User: The target is a PepSY-like domain-containing protein from Alistipes: MKKLLFWLLALVSAAAMQACDDHDDDRHLLPHQLPQAVTEFIAQQYPGSRIIGGERERNPLYVLEVDIVDGTALREVRFDAADRWVQTKTEILLSEVPPVVLDALRASQYGTWRIDEVDHYASPAREWYRFELDDPVSGREAEVDMLPDGTLI

The starting binder is a nanobody (VHH): EVQLVESGGGLVQPGGSLTLSCAASGFTVSTYIMAWYRQAPGKKRELVAGIGVGDYTRYMDSVKGRFTISRDNAKNSVYLQMNSLRAEDTAVYYCARADLTTGSSYHDVLSWGQGTLVTVSS

Computed backbone of the complex, before any changes:
Amino acid sequence: MKKLLFWLLALVSAAAMQACDDHDDDRHLLPHQLPQAVTEFIAQQYPGSRIIGGERERNPLYVLEVDIVDGTALREVRFDAADRWVQTKTEILLSEVPPVVLDALRASQYGTWRIDEVDHYASPAREWYRFELDDPVSGREAEVDMLPDGTLI
Amino acid sequence: EVQLVESGGGLVQPGGSLTLSCAASGFTVSTYIMAWYRQAPGKKRELVAGIGVGDYTRYMDSVKGRFTISRDNAKNSVYLQMNSLRAEDTAVYYCARADLTTGSSYHDVLSWGQGTLVTVSS
Repeated sequence: MKKLLFWLLALVSAAAMQACDDHDDDRHLLPHQLPQAVTEFIAQQYPGSRIIGGERERNPLYVLEVDIVDGTALREVRFDAADRWVQTKTEILLSEVPPVVLDALRASQYGTWRIDEVDHYASPAREWYRFELDDPVSGREAEVDMLPDGTLI
Repeated sequence: EVQLVESGGGLVQPGGSLTLSCAASGFTVSTYIMAWYRQAPGKKRELVAGIGVGDYTRYMDSVKGRFTISRDNAKNSVYLQMNSLRAEDTAVYYCARADLTTGSSYHDVLSWGQGTLVTVSS
């Protein structure tokens, strides 16, 4: 639900923010405009998934982000300038977080905070979880990355 | 089944001290966020202090240094030691159970006590 709403808002916001600039078509890619290496990776790694579209990014880590629907999961699959896979971000439910990770977060300095969002990240080297946390006392926000064994990064 | 029973409220002079107690049943206090909220007449319920599964505590700015939240796992109870009380501390105080997976705002609290009235007369 949040991902669908975010997608709709992002499309509207992107169009509005670029109203006085170049054509949006250069940054947005339809599924058939994606490099073959990218579509082949997605077909192999996420069989049965459906590509929604892609966006070109100016980012030190990746230059292309492809959004896919994989069953009930919404994934952002990210590639470098050589069309190699860099990482995949998936918004997940709290029930999908390993109990050891949640228990470690509960025991940490963030143990009185509220989880606003959790994402799963996978890369060639490792996987991790990113929590967006709100402090109910001050209203401040924090991002906390955790490994699957419960280690805070 | 889950119950939180507050006690220790009363009338106190400014500068005085009071200890609030919260006896819990139906769950183990050491496995949840335990918190004290307060609500003055005509105002929204606000988070006063919280204690997590670890040793970490949080306090609203206006009570830091004056209030101390603690728990006694053997008695399955949570306490709020209130020192240097001021007129603005007058409120109904509520014990609350929360978890970071469900939130700790008053809309996301899992269980509430009935409340205990603290009156600081000037």

Where do they meet?

Reply: The site runs from the end of a target helix, at L105 and R106, through the S108 to W113 loop and into a strand, with D135 to V137 alongside. The binder's CDR2 lies against the helix and loop, helped by I33 in CDR1, while framework L47 rests on target P136 and V137. In CDR3, L100 nestles against target L105, R106 and I115, and D99 and D108 form salt bridges with target R106 and R114, respectively.

Numbering is sequential along each chain, with no antibody scheme. All structures and binding effects here are computed, and none has been tested experimentally.

User: What does G52N do in the first round?

Reply: It gives a poorer predicted binder than the start, which remains the reference, meaning the best design so far. G52 in CDR2 only grazes target G111 and T112, and with asparagine the binder cannot be placed reliably. There may be little room for a side chain so near the loop.

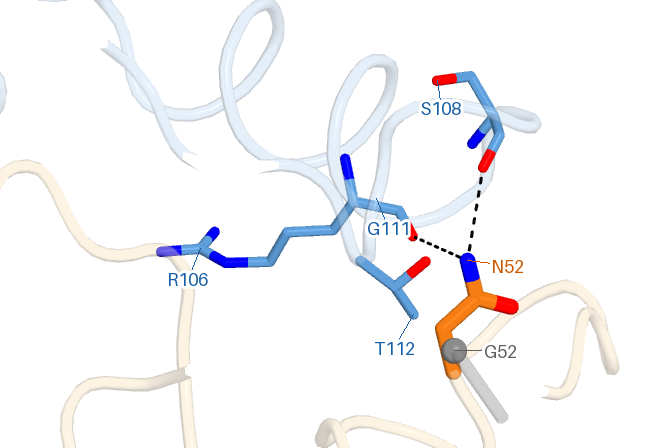
G52N near target R106, S108, G111 and T112, with the old side chain gray, the new one orange and target residues blue. The close-ups each come from a single predicted structure, whose polar contacts are dashed; some don't hold up in repeat predictions, and the text doesn't count them.

User: And V53I, next door?

Reply: Predicted binding is sharply reduced. Binder V53 leans on target R106, whereas the isoleucine variant has no dependable pose. Isoleucine is just one carbon larger, so the fit may be tight.

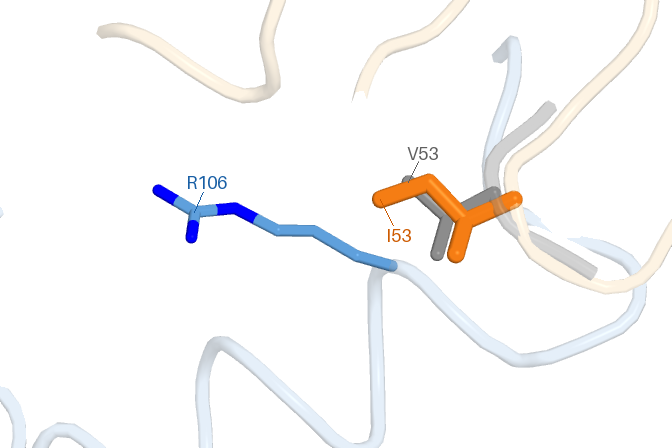
V53I beside target R106.

User: How does V53D/Y56T fare?

Reply: It comes out far behind in the prediction. In the reference, these CDR2 residues cover target R106, S108 and Q109. Aspartate could in principle pair with the arginine, but no convincing complex emerges. Lost packing is a plausible cause, though neither edit can be blamed alone.

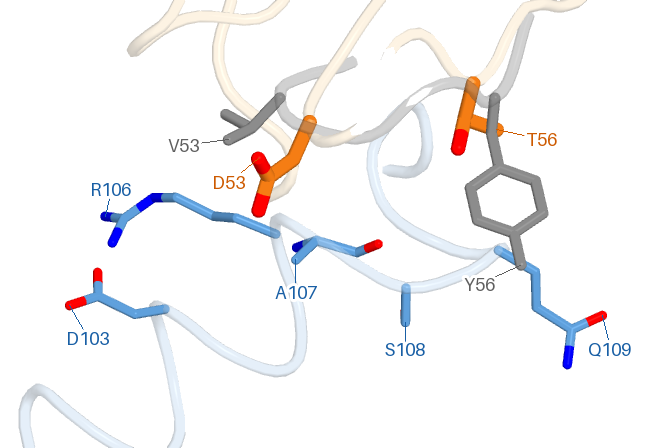
V53D/Y56T laid onto the reference pose, with target D103, R106, A107, S108 and Q109.

User: What about V53L?

Reply: That is expected to hurt badly. Valine's contact with target R106 gives way to an uncertain placement. Since leucine and isoleucine both lose, shape probably matters here beyond hydrophobicity.

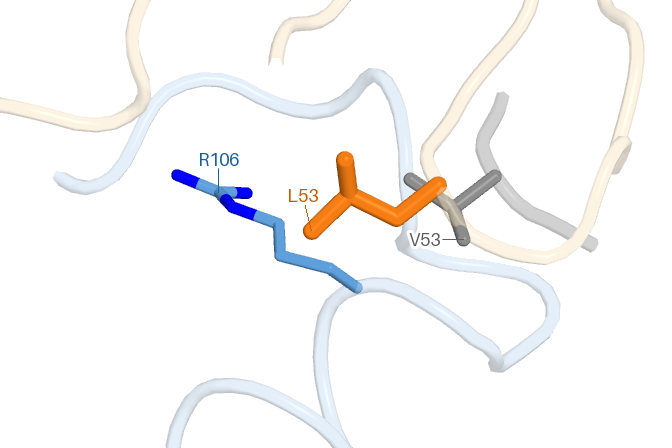
V53L next to target R106.

User: What happens with L100Q, in CDR3?

Reply: Predicted binding is reduced. The leucine sits among target L105, R106 and I115, while the glutamine variant has no clear binding position. A polar amide presumably suits this largely nonpolar patch less well.

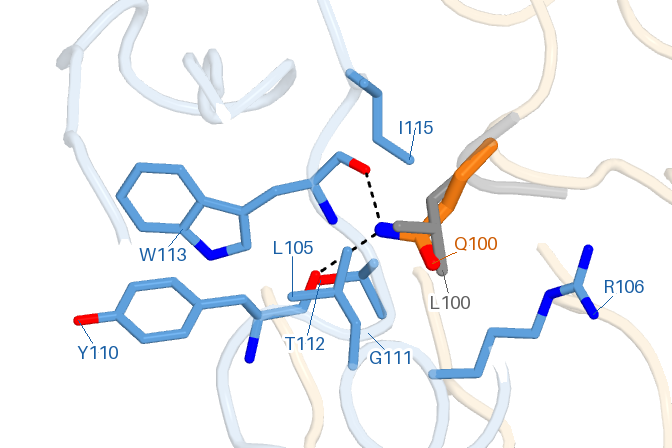
L100Q among target L105, R106, I115 and the Y110 to W113 stretch.

User: And R58T, in CDR2?

Reply: This is a better predicted binder, and it becomes the reference. Binder R58 touches target T112 and forms a salt bridge with D135. Threonine gives up the bridge, keeps T112 and adds V137. Compact packing may be worth more here than a charge pair that requires holding a long, flexible side chain still.

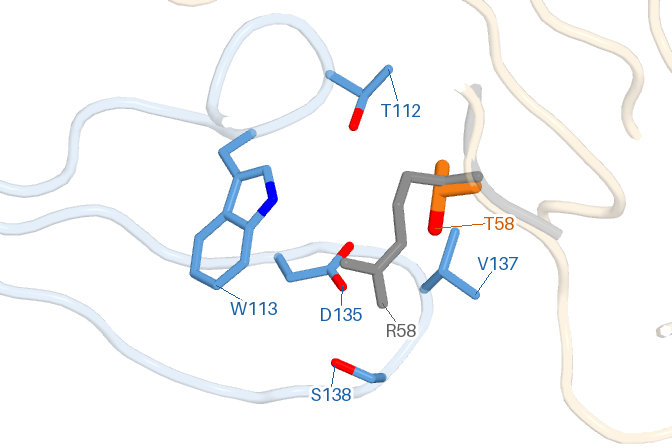
R58T with target T112, D135 and V137.

User: With T58 carried forward, what does G103Y do?

Reply: It falls far behind in the prediction. G103 in CDR3 just brushes target R114, and the tyrosine variant cannot be positioned with confidence. The loop may need glycine's small size or flexibility.

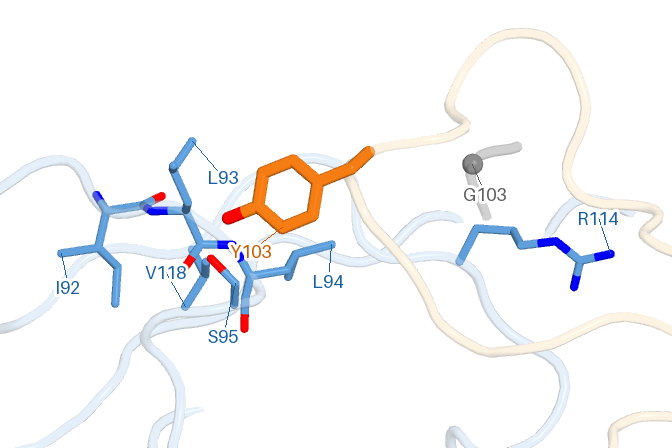
G103Y laid onto the reference pose, near target I92, L94, R114 and V118.

User: What about Y56S?

Reply: The result is a much poorer predicted binder. Binder Y56 lies against target S108 and Q109, and serine leaves the pose unresolved. In this design, the broad ring seems to supply support that a short side chain cannot.

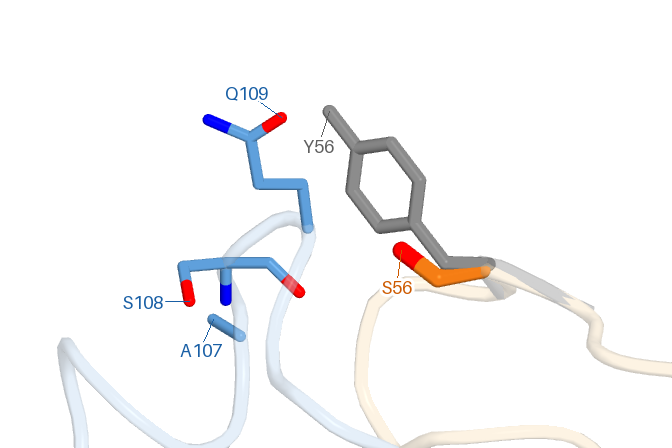
Y56S laid onto the reference pose, beside target A107, S108 and Q109.

User: How does G103W compare with the reference?

Reply: It is expected to hurt. Where glycine hardly meets the target, tryptophan packs against W113, R114 and P136 and hydrogen-bonds to the T112 backbone. However, binder L100 loses a backbone hydrogen bond with target I115, and binder K64 ends up near the like-charged target R140. Those costs may outweigh the local gains.

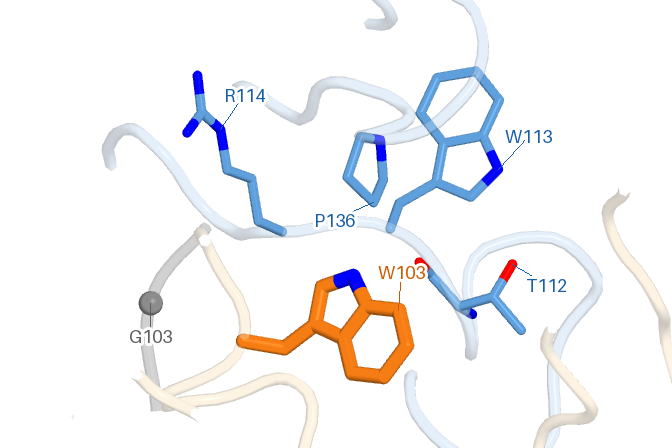
G103W with target T112, W113, R114 and P136, the old binder laid onto the new pose.

User: And H107W, further along CDR3?

Reply: Predicted binding is improved, making R58T/H107W the reference. The histidine has no stable contact, whereas tryptophan rests on target T112 and hydrogen-bonds to its backbone, as an indole with its flat face and NH can.

The pose also shifts. Binder L100, T102 and Y106 gain packing on target G111, I115 and P136, respectively, while binder I33 loosens from G111 and T112, and L47 leaves P136. The benefit may come from this closer seating of CDR3 as well as from the tryptophan itself.

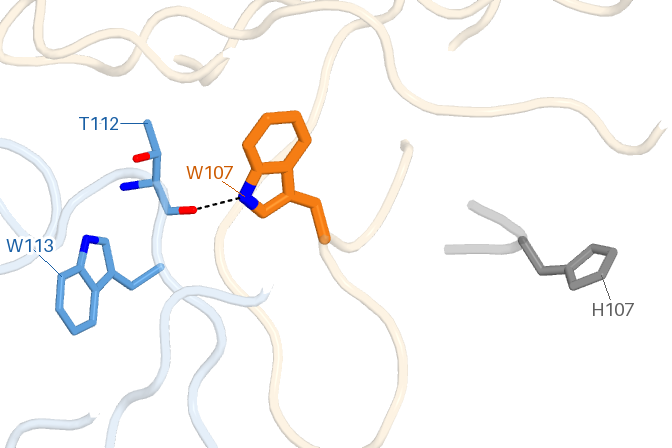
H107W with target T112 and W113, the old binder laid onto the new pose.

User: What does G54Q do on that background?

Reply: It greatly reduces predicted binding. G54 in CDR2 skims target R106 and A107. Glutamine settles onto A107, but binder L100 loses target G111. That small exchange hardly explains so large a drop, and the CDR2 backbone may simply favor glycine.

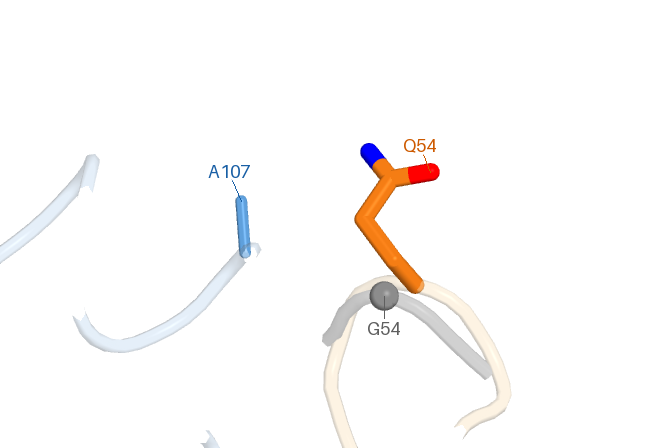
G54Q beside target A107.

User: How does G52S/T102L turn out?

Reply: It comes out ahead in the prediction, and both edits join the reference. Binder G52 has only a glancing contact with target T112, while serine fits against G111. In CDR3, T102 touches target I115, and leucine extends that to L94 and E117, plausibly because it offers a longer nonpolar surface. Target T112 also gains packing from binder T58 and a hydrogen bond to its backbone from binder Y106. The edits arrive together, so the credit cannot be divided.

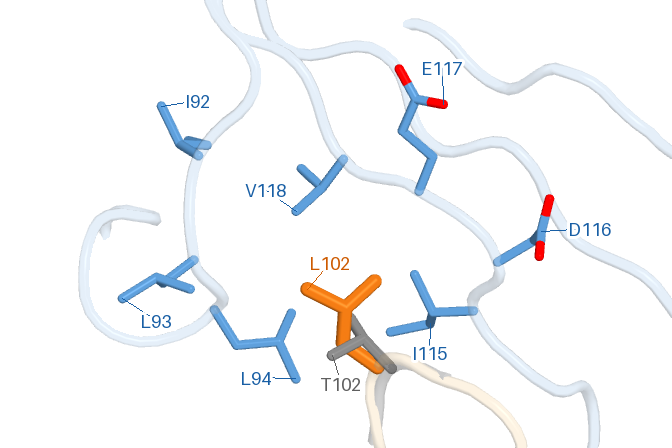
T102L among target L94, I115, D116 and E117.

User: What about Y56S/Y106W?

Reply: Predicted binding is about unchanged, so the reference stays. Serine reduces binder Y56's packing on target S108 and Q109 to a light touch. In CDR3, W106 keeps tyrosine's hydrogen bond to the target T112 backbone and its contacts with P136 and V137, and adds R114. Elsewhere, binder V53 gains target A107, and binder L100 loses target G111.

Y56S alone is very costly in the earlier design, so either W106 compensates or the remodeled interface depends less on Y56.

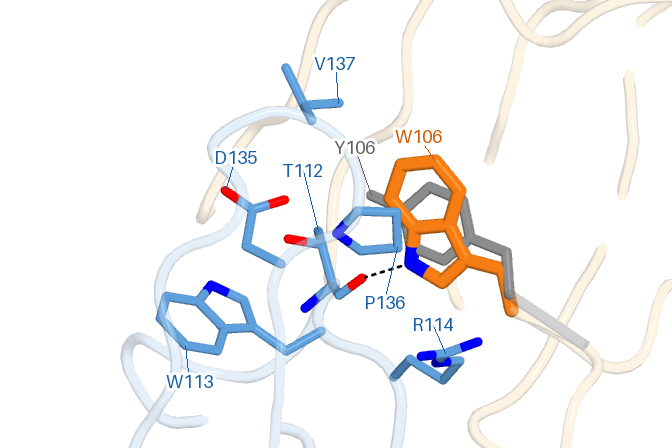
Y106W with target T112, R114, P136 and V137.

User: And I33L, in CDR1?

Reply: It comes out roughly level in the prediction and is not kept. Isoleucine only brushes target G111, and leucine is similarly marginal against G111 and T112. Binder L102 gains target D116, while binder Y106 loses target V137. Position 33 appears peripheral in this pose.

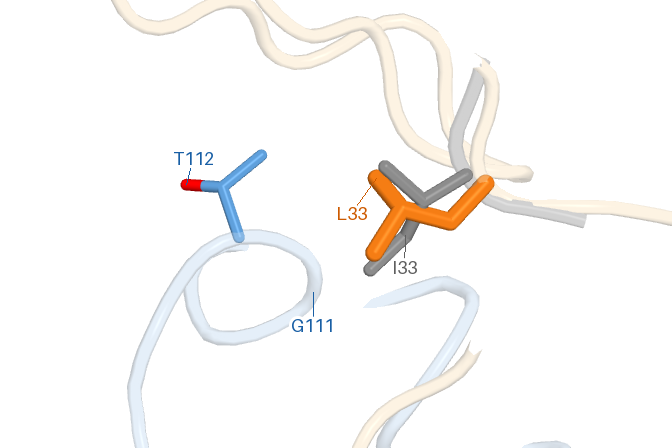
I33L near target G111 and T112.

User: What is the effect of W107Y?

Reply: It makes a far poorer predicted binder. Tyrosine keeps the packing and backbone hydrogen bond at target T112 and adds P136, so the local contacts do not explain the loss.

Around it, binder Y106 loses its bond to T112 and its packing on V137, and the backbone hydrogen bond to target R114 passes from binder S104 to G103. Binder L47 gains target V137, and T58 bonds to target D135, apparently without making up the difference. Tryptophan may hold its CDR3 neighbors in a more favorable arrangement.

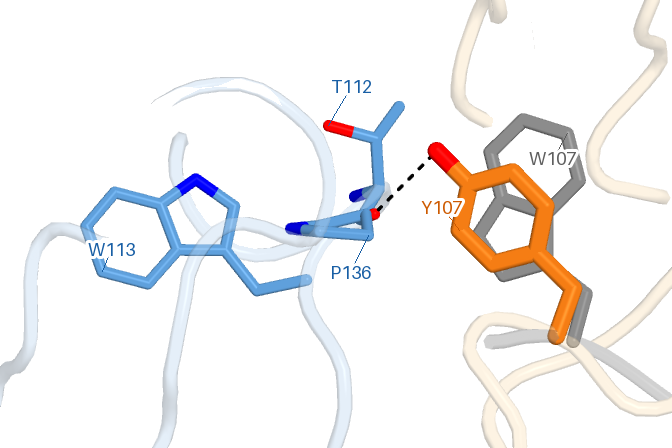
W107Y with target T112, W113 and P136.

User: And S52Y?

Reply: That is expected to hurt severely. Binder S52 sits against target G111, and with tyrosine no trustworthy pose is found. Together with the asparagine result, this suggests space for only a very small residue.

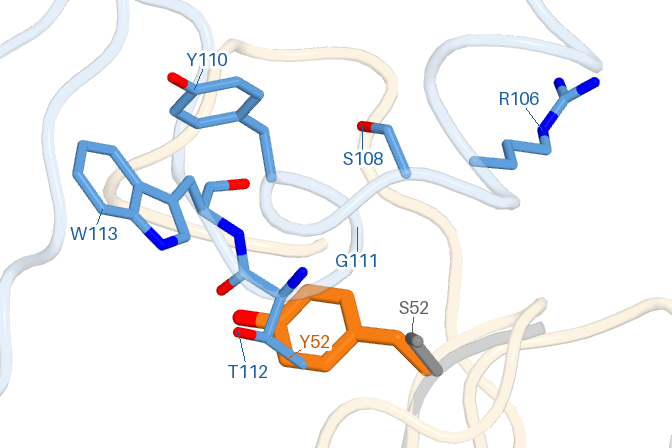
S52Y laid onto the reference pose, near target R106, S108, G111 and T112.

User: Which design ranks best overall?

Reply: The one carrying G52S/R58T/T102L/H107W. It is a far better predicted binder than the start, and its interface is modeled with confidence.

Its sequence is: EVQLVESGGGLVQPGGSLTLSCAASGFTVSTYIMAWYRQAPGKKRELVAGISVGDYTTYMDSVKGRFTISRDNAKNSVYLQMNSLRAEDTAVYYCARADLTLGSSYWDVLSWGQGTLVTVSS

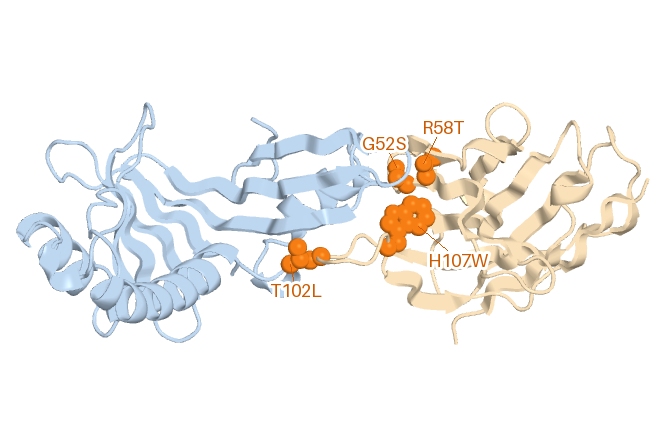
The whole final complex, with the target pale blue, the binder pale orange and side chains that differ from the start as orange spheres.

User: What does this target want from a binder?

Reply: The predictions favor a CDR3 that combines nonpolar packing with hydrogen bonds to the target's backbone. Binder L100 and L102 cover the patch around target L94, L105 and I115. The aromatic Y106 and W107 both bond to the backbone of target T112, with tryptophan strongly preferred over tyrosine at 107. Binder G103 pairs backbone to backbone with target I115, the S104 backbone bonds to target R114, and acidic D99 meets target R106.

In CDR2, they favor compact residues: serine or glycine at 52, valine at 53, glycine at 54 and threonine at 58, alongside the Y56 ring over target S108 and Q109.

They argue against larger side chains at binder positions 52 to 54, a polar amide at 100, aromatic rings at 103, and shrinking Y56 on its own. An edit that adds local contacts can still reduce predicted binding, so each is best judged by what happens across the whole interface.